# Designing a minibinder against a bacterial head-to-tail stopper

This site on the bacterial head-to-tail stopper mixes exposed hydrocarbon with charge. A binder has to cover leucine, isoleucine and methionine side chains while accommodating the aspartates and arginines among them.

Target: MTALPRALASIFANPIMARDATLFPGGAGTGTPLRVIARLPDDVTTFAGARVLSDTLVVDMLVSSAPNLAPGDRIDMDGSSYTVQGEPVRDTERLIWTAELVPA

Starting design: SELDEEVIKLIEQFVSLRDWAGDIIKSRAKQAYREMKEGGIPDIVDIALEFAEFVRQAMSLFEEVKEEIIQEIEEALQ

Folding the sequences together gives this model.
């Protein structure tokens, strides 16, 4: 039972797998450190010839790092600000939030 | 039985991890492909090396978890 949470913590700590971000619950305050894995939505396999209306990112993060993640929270990373769009999705077995981000 | 439920949960955790691992590797591959299309030849080599290192790190970490889950299953079956 302890293998999966420990493995996920190691994955998000890995500098090759994840990157630094800052979480601002409700979009305000001083922010808290956050590790995220940023990925593209599955439906953006070709950008040439297609306008991606959703210049969205999909991010994964540990639930323990953002237990109250909610729509409207702000996440800053790579010098840009993003807002959580819609309800974040959690798979209990993965202990991971998956959230769509749009430019703030 | 409760033993069967415990083994089933461990198998489900492994499948969930495998699926998630596949998703992030696939997404990183798509990102690398897009960067290669936009870059020149020196960028292509750097992008490929960064992707290879990503895959190496991901596979190593997932293999460690796989072995731990298999060991837990074996212990549950004792």
């Amino acid at each position: 039972m302890t293998a999966l949470p420990r493995a996920l913590a190691s994955i998000f700590a890995n500098p090759i797998m994840a990157r630094d971000a800052t979480l601002f619950p409700g979009g305000a305050g001083t922010g808290t450190p956050l590790r995220v894995i940023a990925r593209l939505p599955d439906d953006v396999t070709t950008f040439a010839g297609a306008r991606v209306l959703s210049d969205t990112l999909v991010v994964d993060m540990l639930v323990s790092s953002a237990p109250n993640l909610a729509p409207g929270d702000r996440i800053d990373m790579d010098g840009s600000s993003y807002t959580v769009q819609g309800e974040p999705v959690r798979d209990t077995e993965r202990l991971i939030w998956t959230a769509e981000l749009v430019p703030a | 039985s409760e033993l069967d439920e415990e083994v089933i949960k461990l198998i489900e955790q492994f499948v969930s991890l495998r699926d998630w691992a596949g998703d992030i590797i696939k997404s990183r591959a798509k990102q690398a492909y897009r960067e290669m299309k936009e870059g020149g030849i020196p960028d292509i080599v750097d992008i490929a090396l960064e992707f290879a290192e990503f895959v190496r790190q991901a596979m190593s970490l997932f293999e460690e978890v796989k072995e731990e889950i298999i060991q837990e299953i074996e212990e549950a079956l004792q």

The 78-residue minibinder meets the target with two helices. All structures are predicted, and each effect comes from comparing modelled interfaces rather than from measurement. Every mutant is built on and compared with the reference, the best design so far.

## F62H+E68N

F62H+E68N scores far below the reference, with no reliable pose. Binder Glu68 forms a salt bridge with target Arg6, which neutral asparagine cannot reproduce. Phe62 has no stable target contact, but histidine there might disturb the binder's own packing.

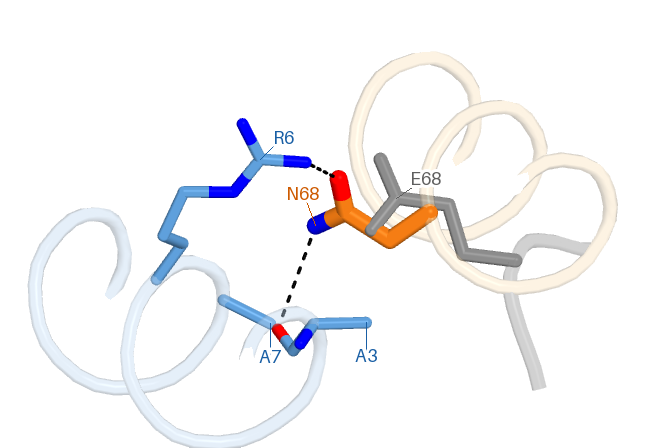
E68N beside target Ala3, Arg6 and Ala7, with the old side chain gray, the new one orange and target residues blue. Throughout, dashed lines are the polar contacts of just the one model drawn; the discussion ignores those that don't recur across predictions.

## R34I+E53Y

Predicted affinity is essentially unchanged for R34I+E53Y. Tyrosine takes over Glu53's packing against target Ile16, while isoleucine only grazes target Leu40, which Arg34 rests on. Binder Gln57 also loses its hydrogen bond to target Asn14. The reference stays.

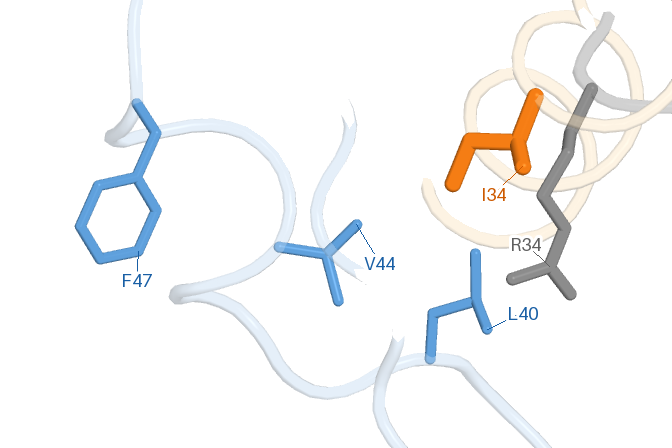
R34I with target Leu40, Val44 and Phe47.

## S27N+Q31E

The calculation disfavors S27N+Q31E. Asparagine preserves Ser27's contact with target Arg39 and hydrogen bond to the Leu40 backbone. Glu31 trades packing on Leu40 for a salt bridge with target Arg19, possibly a poor exchange because exposed ion pairs compete with water.

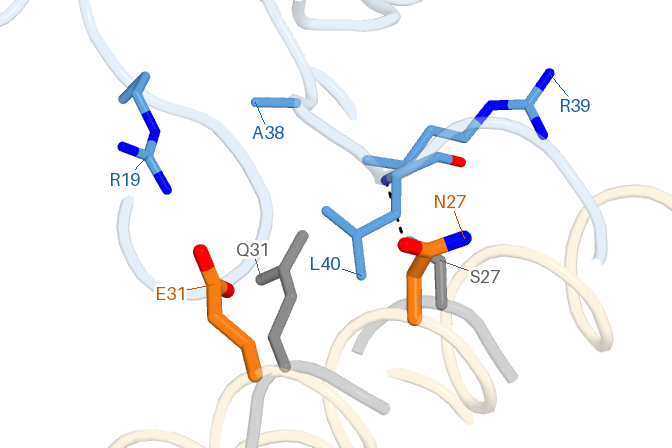
S27N and Q31E with target Arg19, Ala38, Arg39 and Leu40.

## D19H+W20R

D19H+W20R is predicted to be severely damaging, and the binder cannot be placed reliably. Asp19 has no lasting target contact, whereas Trp20 lies against target Leu8, Ile11, Phe12, Ile37 and Ile96 and hydrogen-bonds to Asp60. Flexible, charged arginine probably suits this largely nonpolar pocket poorly.

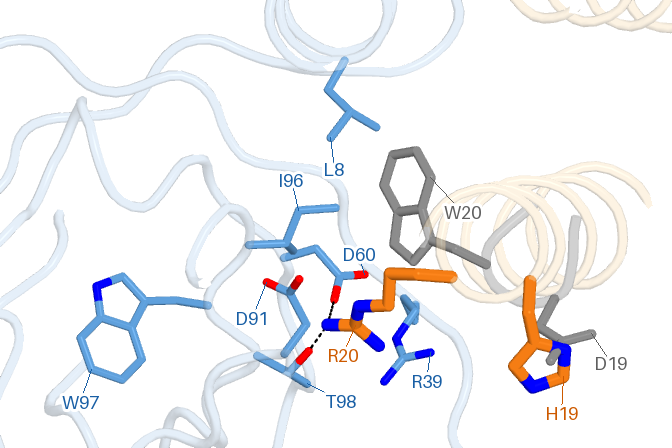
W20R and D19H with target residues including Leu8, Asp60 and Ile96.

## K37E+F62M

K37E+F62M scores level with the reference and is not kept. Neither original residue engages the target consistently. Glu37 merely brushes target Arg51, and Met62 stays out of the interface, perhaps retaining enough hydrophobic character to stand in for phenylalanine.

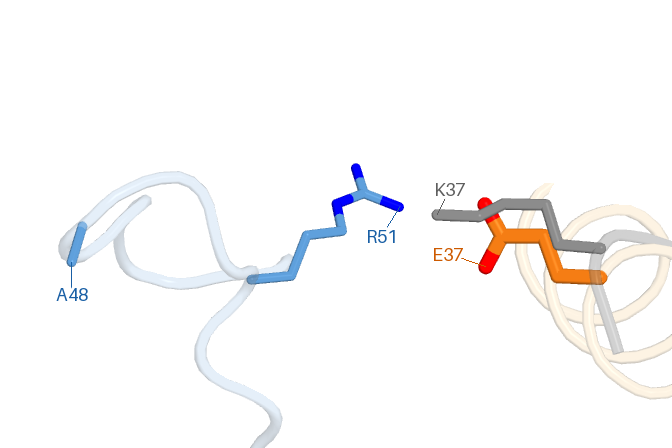
K37E with target Ala48 and Arg51.

## W20Q+K30H

Predicted affinity is much lower for W20Q+K30H, whose placement is uncertain. Lys30 only skims target Asp42, so the lost tryptophan is the likelier cause. Glutamine can donate a hydrogen bond but lacks a ring to cover the surrounding hydrocarbon.

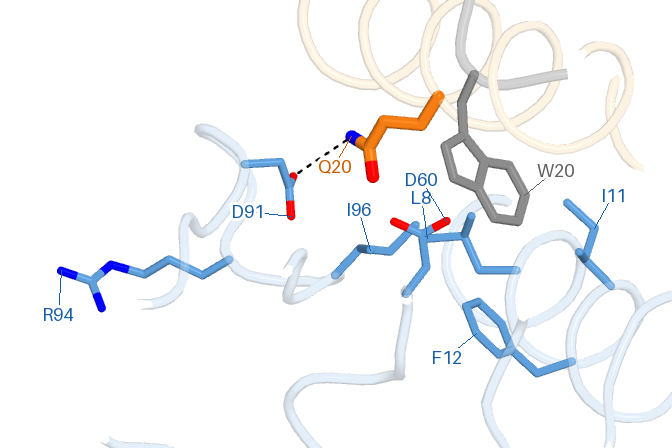
W20Q with target residues including Leu8, Ile11, Phe12 and Asp60.

## K9N+K26E

K9N+K26E is predicted to be tolerated, without a gain, so the reference stays. Neither position holds a target contact before or after, which may explain why the shift in charge matters little.

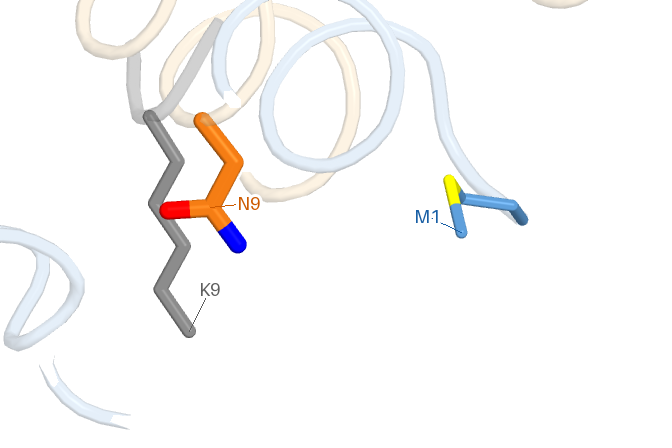
K9N with target Met1.

## K37L+I69T

The calculation hardly distinguishes K37L+I69T from the reference, which is retained. Position 37 remains clear of the target, and threonine gives up only Ile69's marginal contact with target Ala3.

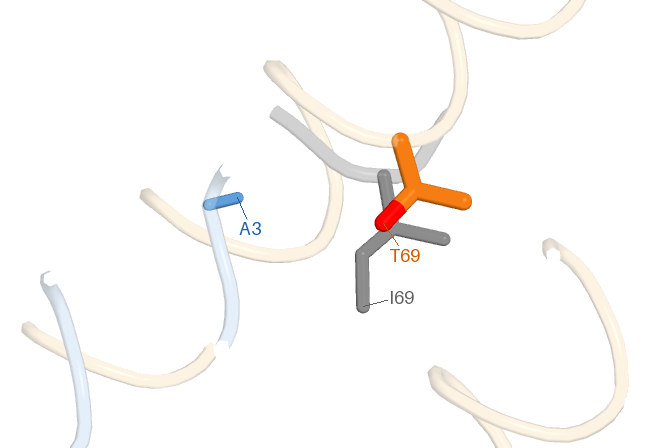
I69T with target Ala3.

## E53A+A58N

By the score, E53A+A58N is far inferior, and no dependable pose emerges. In the reference, Glu53 covers target Ile16 and Ala58 meets target Met17. Alanine may be too short for the first role, and asparagine too large and polar for the second.

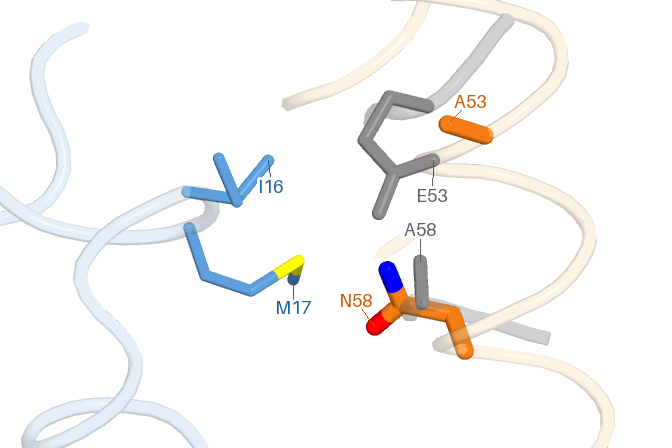
A58N and E53A, laid onto the earlier design's pose, with target Ile16 and Met17.

## W20Y+K30R

Predicted affinity is higher for W20Y+K30R, which becomes the reference. Tyrosine loses target Ile37 but keeps tryptophan's other hydrophobic partners and the hydrogen bond to Asp60. Arg30 turns lysine's glancing approach to target Asp42 into a salt bridge. That pairing could explain the gain, though neither substitution is tested alone.

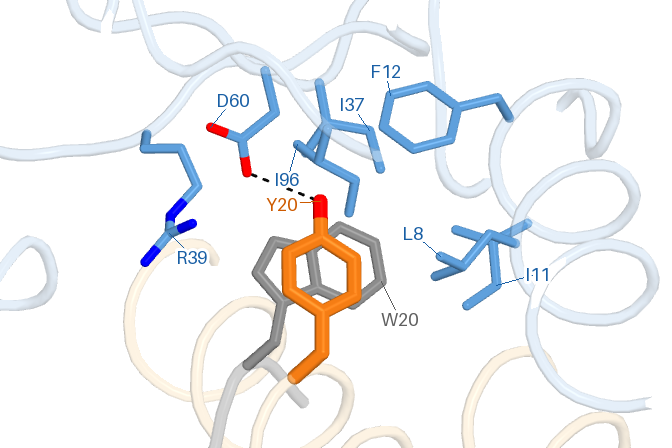
W20Y with target residues including Leu8, Ile37, Asp60 and Ile96.

## Y20N+R30K

Y20N+R30K is strongly disfavored by the calculation and has no trustworthy pose. It removes both the ring beside target Asp60 and the arginine paired with Asp42. Since the starting design docks with Lys30, small, polar Asn20 is the more probable culprit.

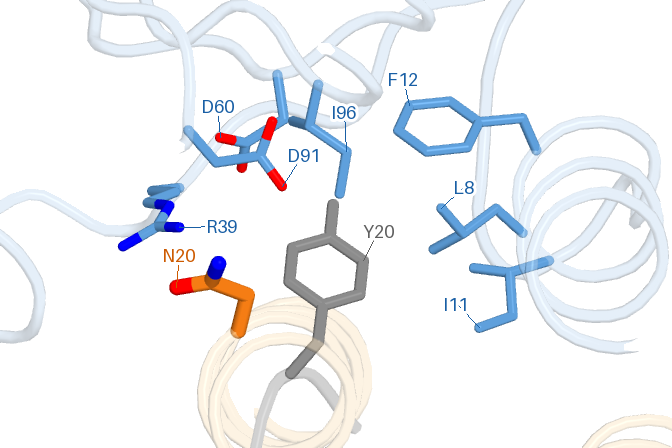
Y20N with target residues including Leu8, Phe12, Asp60 and Ile96.

## S27R+E53S

S27R+E53S falls far below the reference in score, leaving the pose unresolved. Ser27 sits against target Arg39 and the Leu40 backbone, where arginine could bring crowding and charge repulsion. Ser53 may also leave target Ile16 uncovered.

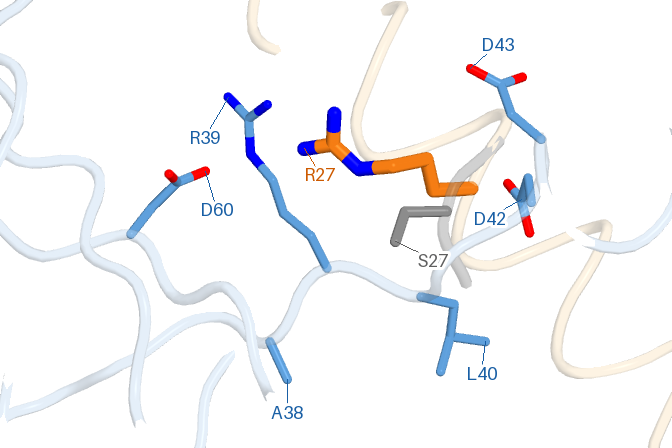
S27R with target residues including Arg39, Leu40 and Asp42.

## Q13E+V65F

Q13E+V65F is far superior by the score and is carried forward. Val65 reaches only target Ala7, whereas phenylalanine spans Ala3, Leu4 and Ala7, plausibly burying more of that helix. Glu13 packs against target Leu4 as glutamine does. Elsewhere, binder Ser16 gains a hydrogen bond to target Glu93, and Tyr20 loses target Ile11. The credit belongs to the pair.

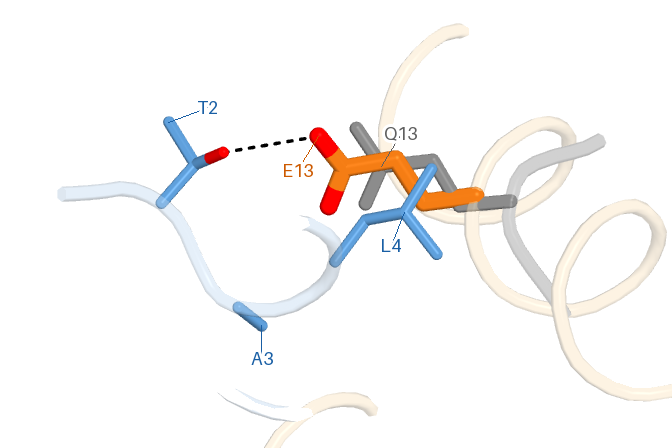
Q13E with target Thr2, Ala3 and Leu4.

## Q31R+R34E

With Q31R+R34E, predicted affinity barely moves, and the reference stands. Arg31 preserves glutamine's packing on target Leu40, despite approaching the like charge of Arg19. Glu34 forfeits only faint contacts with target Leu40 and Leu53.

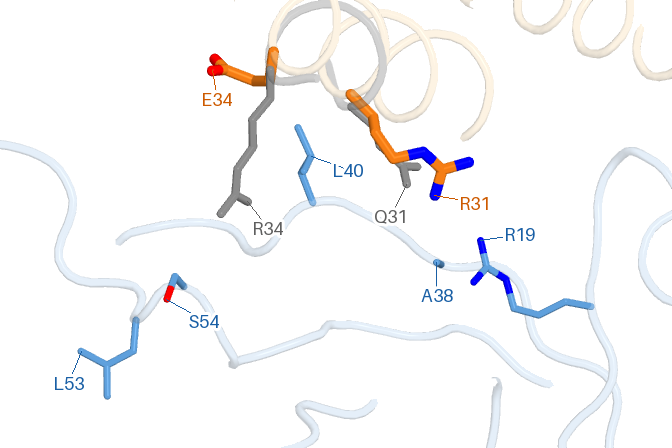
Q31R and R34E with target residues including Arg19, Leu40 and Leu53.

## I24L+P42E

I24L+P42E is predicted to be advantageous and becomes the reference. Leucine meets target Ile37 and Arg39 just as isoleucine does, and position 42 stays out of the interface. Binder Arg30 gains target Pro41, while Tyr20 loses target Phe12. These contacts do not clearly explain the improvement, although both new residues generally suit helices better.

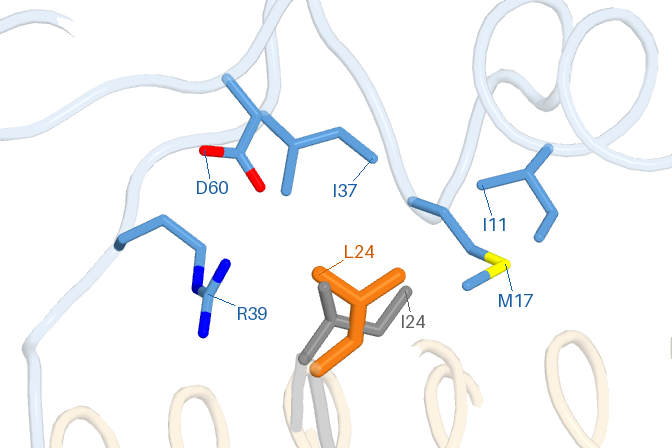
I24L with target residues including Ile37 and Arg39.

## Y20F+F54W

For Y20F+F54W, predicted affinity is far lower. Phe20 adds contact with target Phe12 but cannot hydrogen-bond to Asp60, possibly leaving that carboxylate covered without a partner. Trp54 retains phenylalanine's contacts with target Ile16 and Met17, though its bulk could also contribute. Binder Arg30 loses its packing and backbone hydrogen bond at target Leu40.

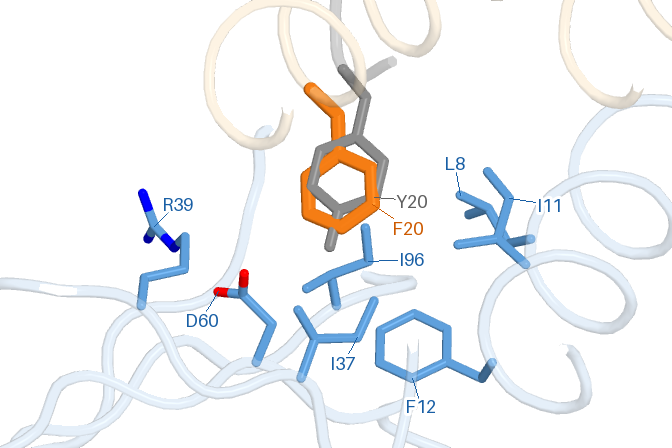
Y20F with target residues including Leu8, Phe12, Asp60 and Ile96.

## The final design

The best design combines W20Y+K30R, Q13E+V65F and I24L+P42E. It scores far above the start, with a confidently predicted interface.

Final design: SELDEEVIKLIEEFVSLRDYAGDLIKSRARQAYREMKEGGIEDIVDIALEFAEFVRQAMSLFEEFKEEIIQEIEEALQ

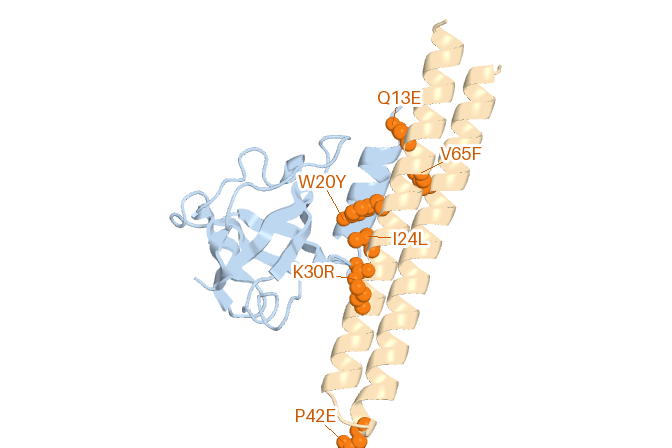
The final complex, with the target pale blue, the binder pale orange and side chains that differ from the start as orange spheres.

## What the target wants from a binder

At binder position 20, the predictions favor an aromatic ring that covers target Leu8 and Ile96 and donates a hydrogen bond to Asp60, as tyrosine and tryptophan do. They also favor Phe65 and Glu13 against the target's first helix, Leu24 against Ile37, and Arg30 beside Leu40, Pro41 and Asp42. Because substitutions come in pairs, these individual preferences are inferences.

The best model keeps compact Ser27 and neutral Gln31 by target Leu40, and Glu68 opposite Arg6. Binder Glu53, Phe54 and small Ala58 cover target Ile16 and Met17.

The calculations argue against losing either the ring or the donor at position 20. Mutants that shorten residue 53, enlarge 27 or 58, or combine His62 with Asn68 also fare poorly. Changes at peripheral binder positions 9, 26, 34 and 37 bring no predicted benefit in the pairs tried.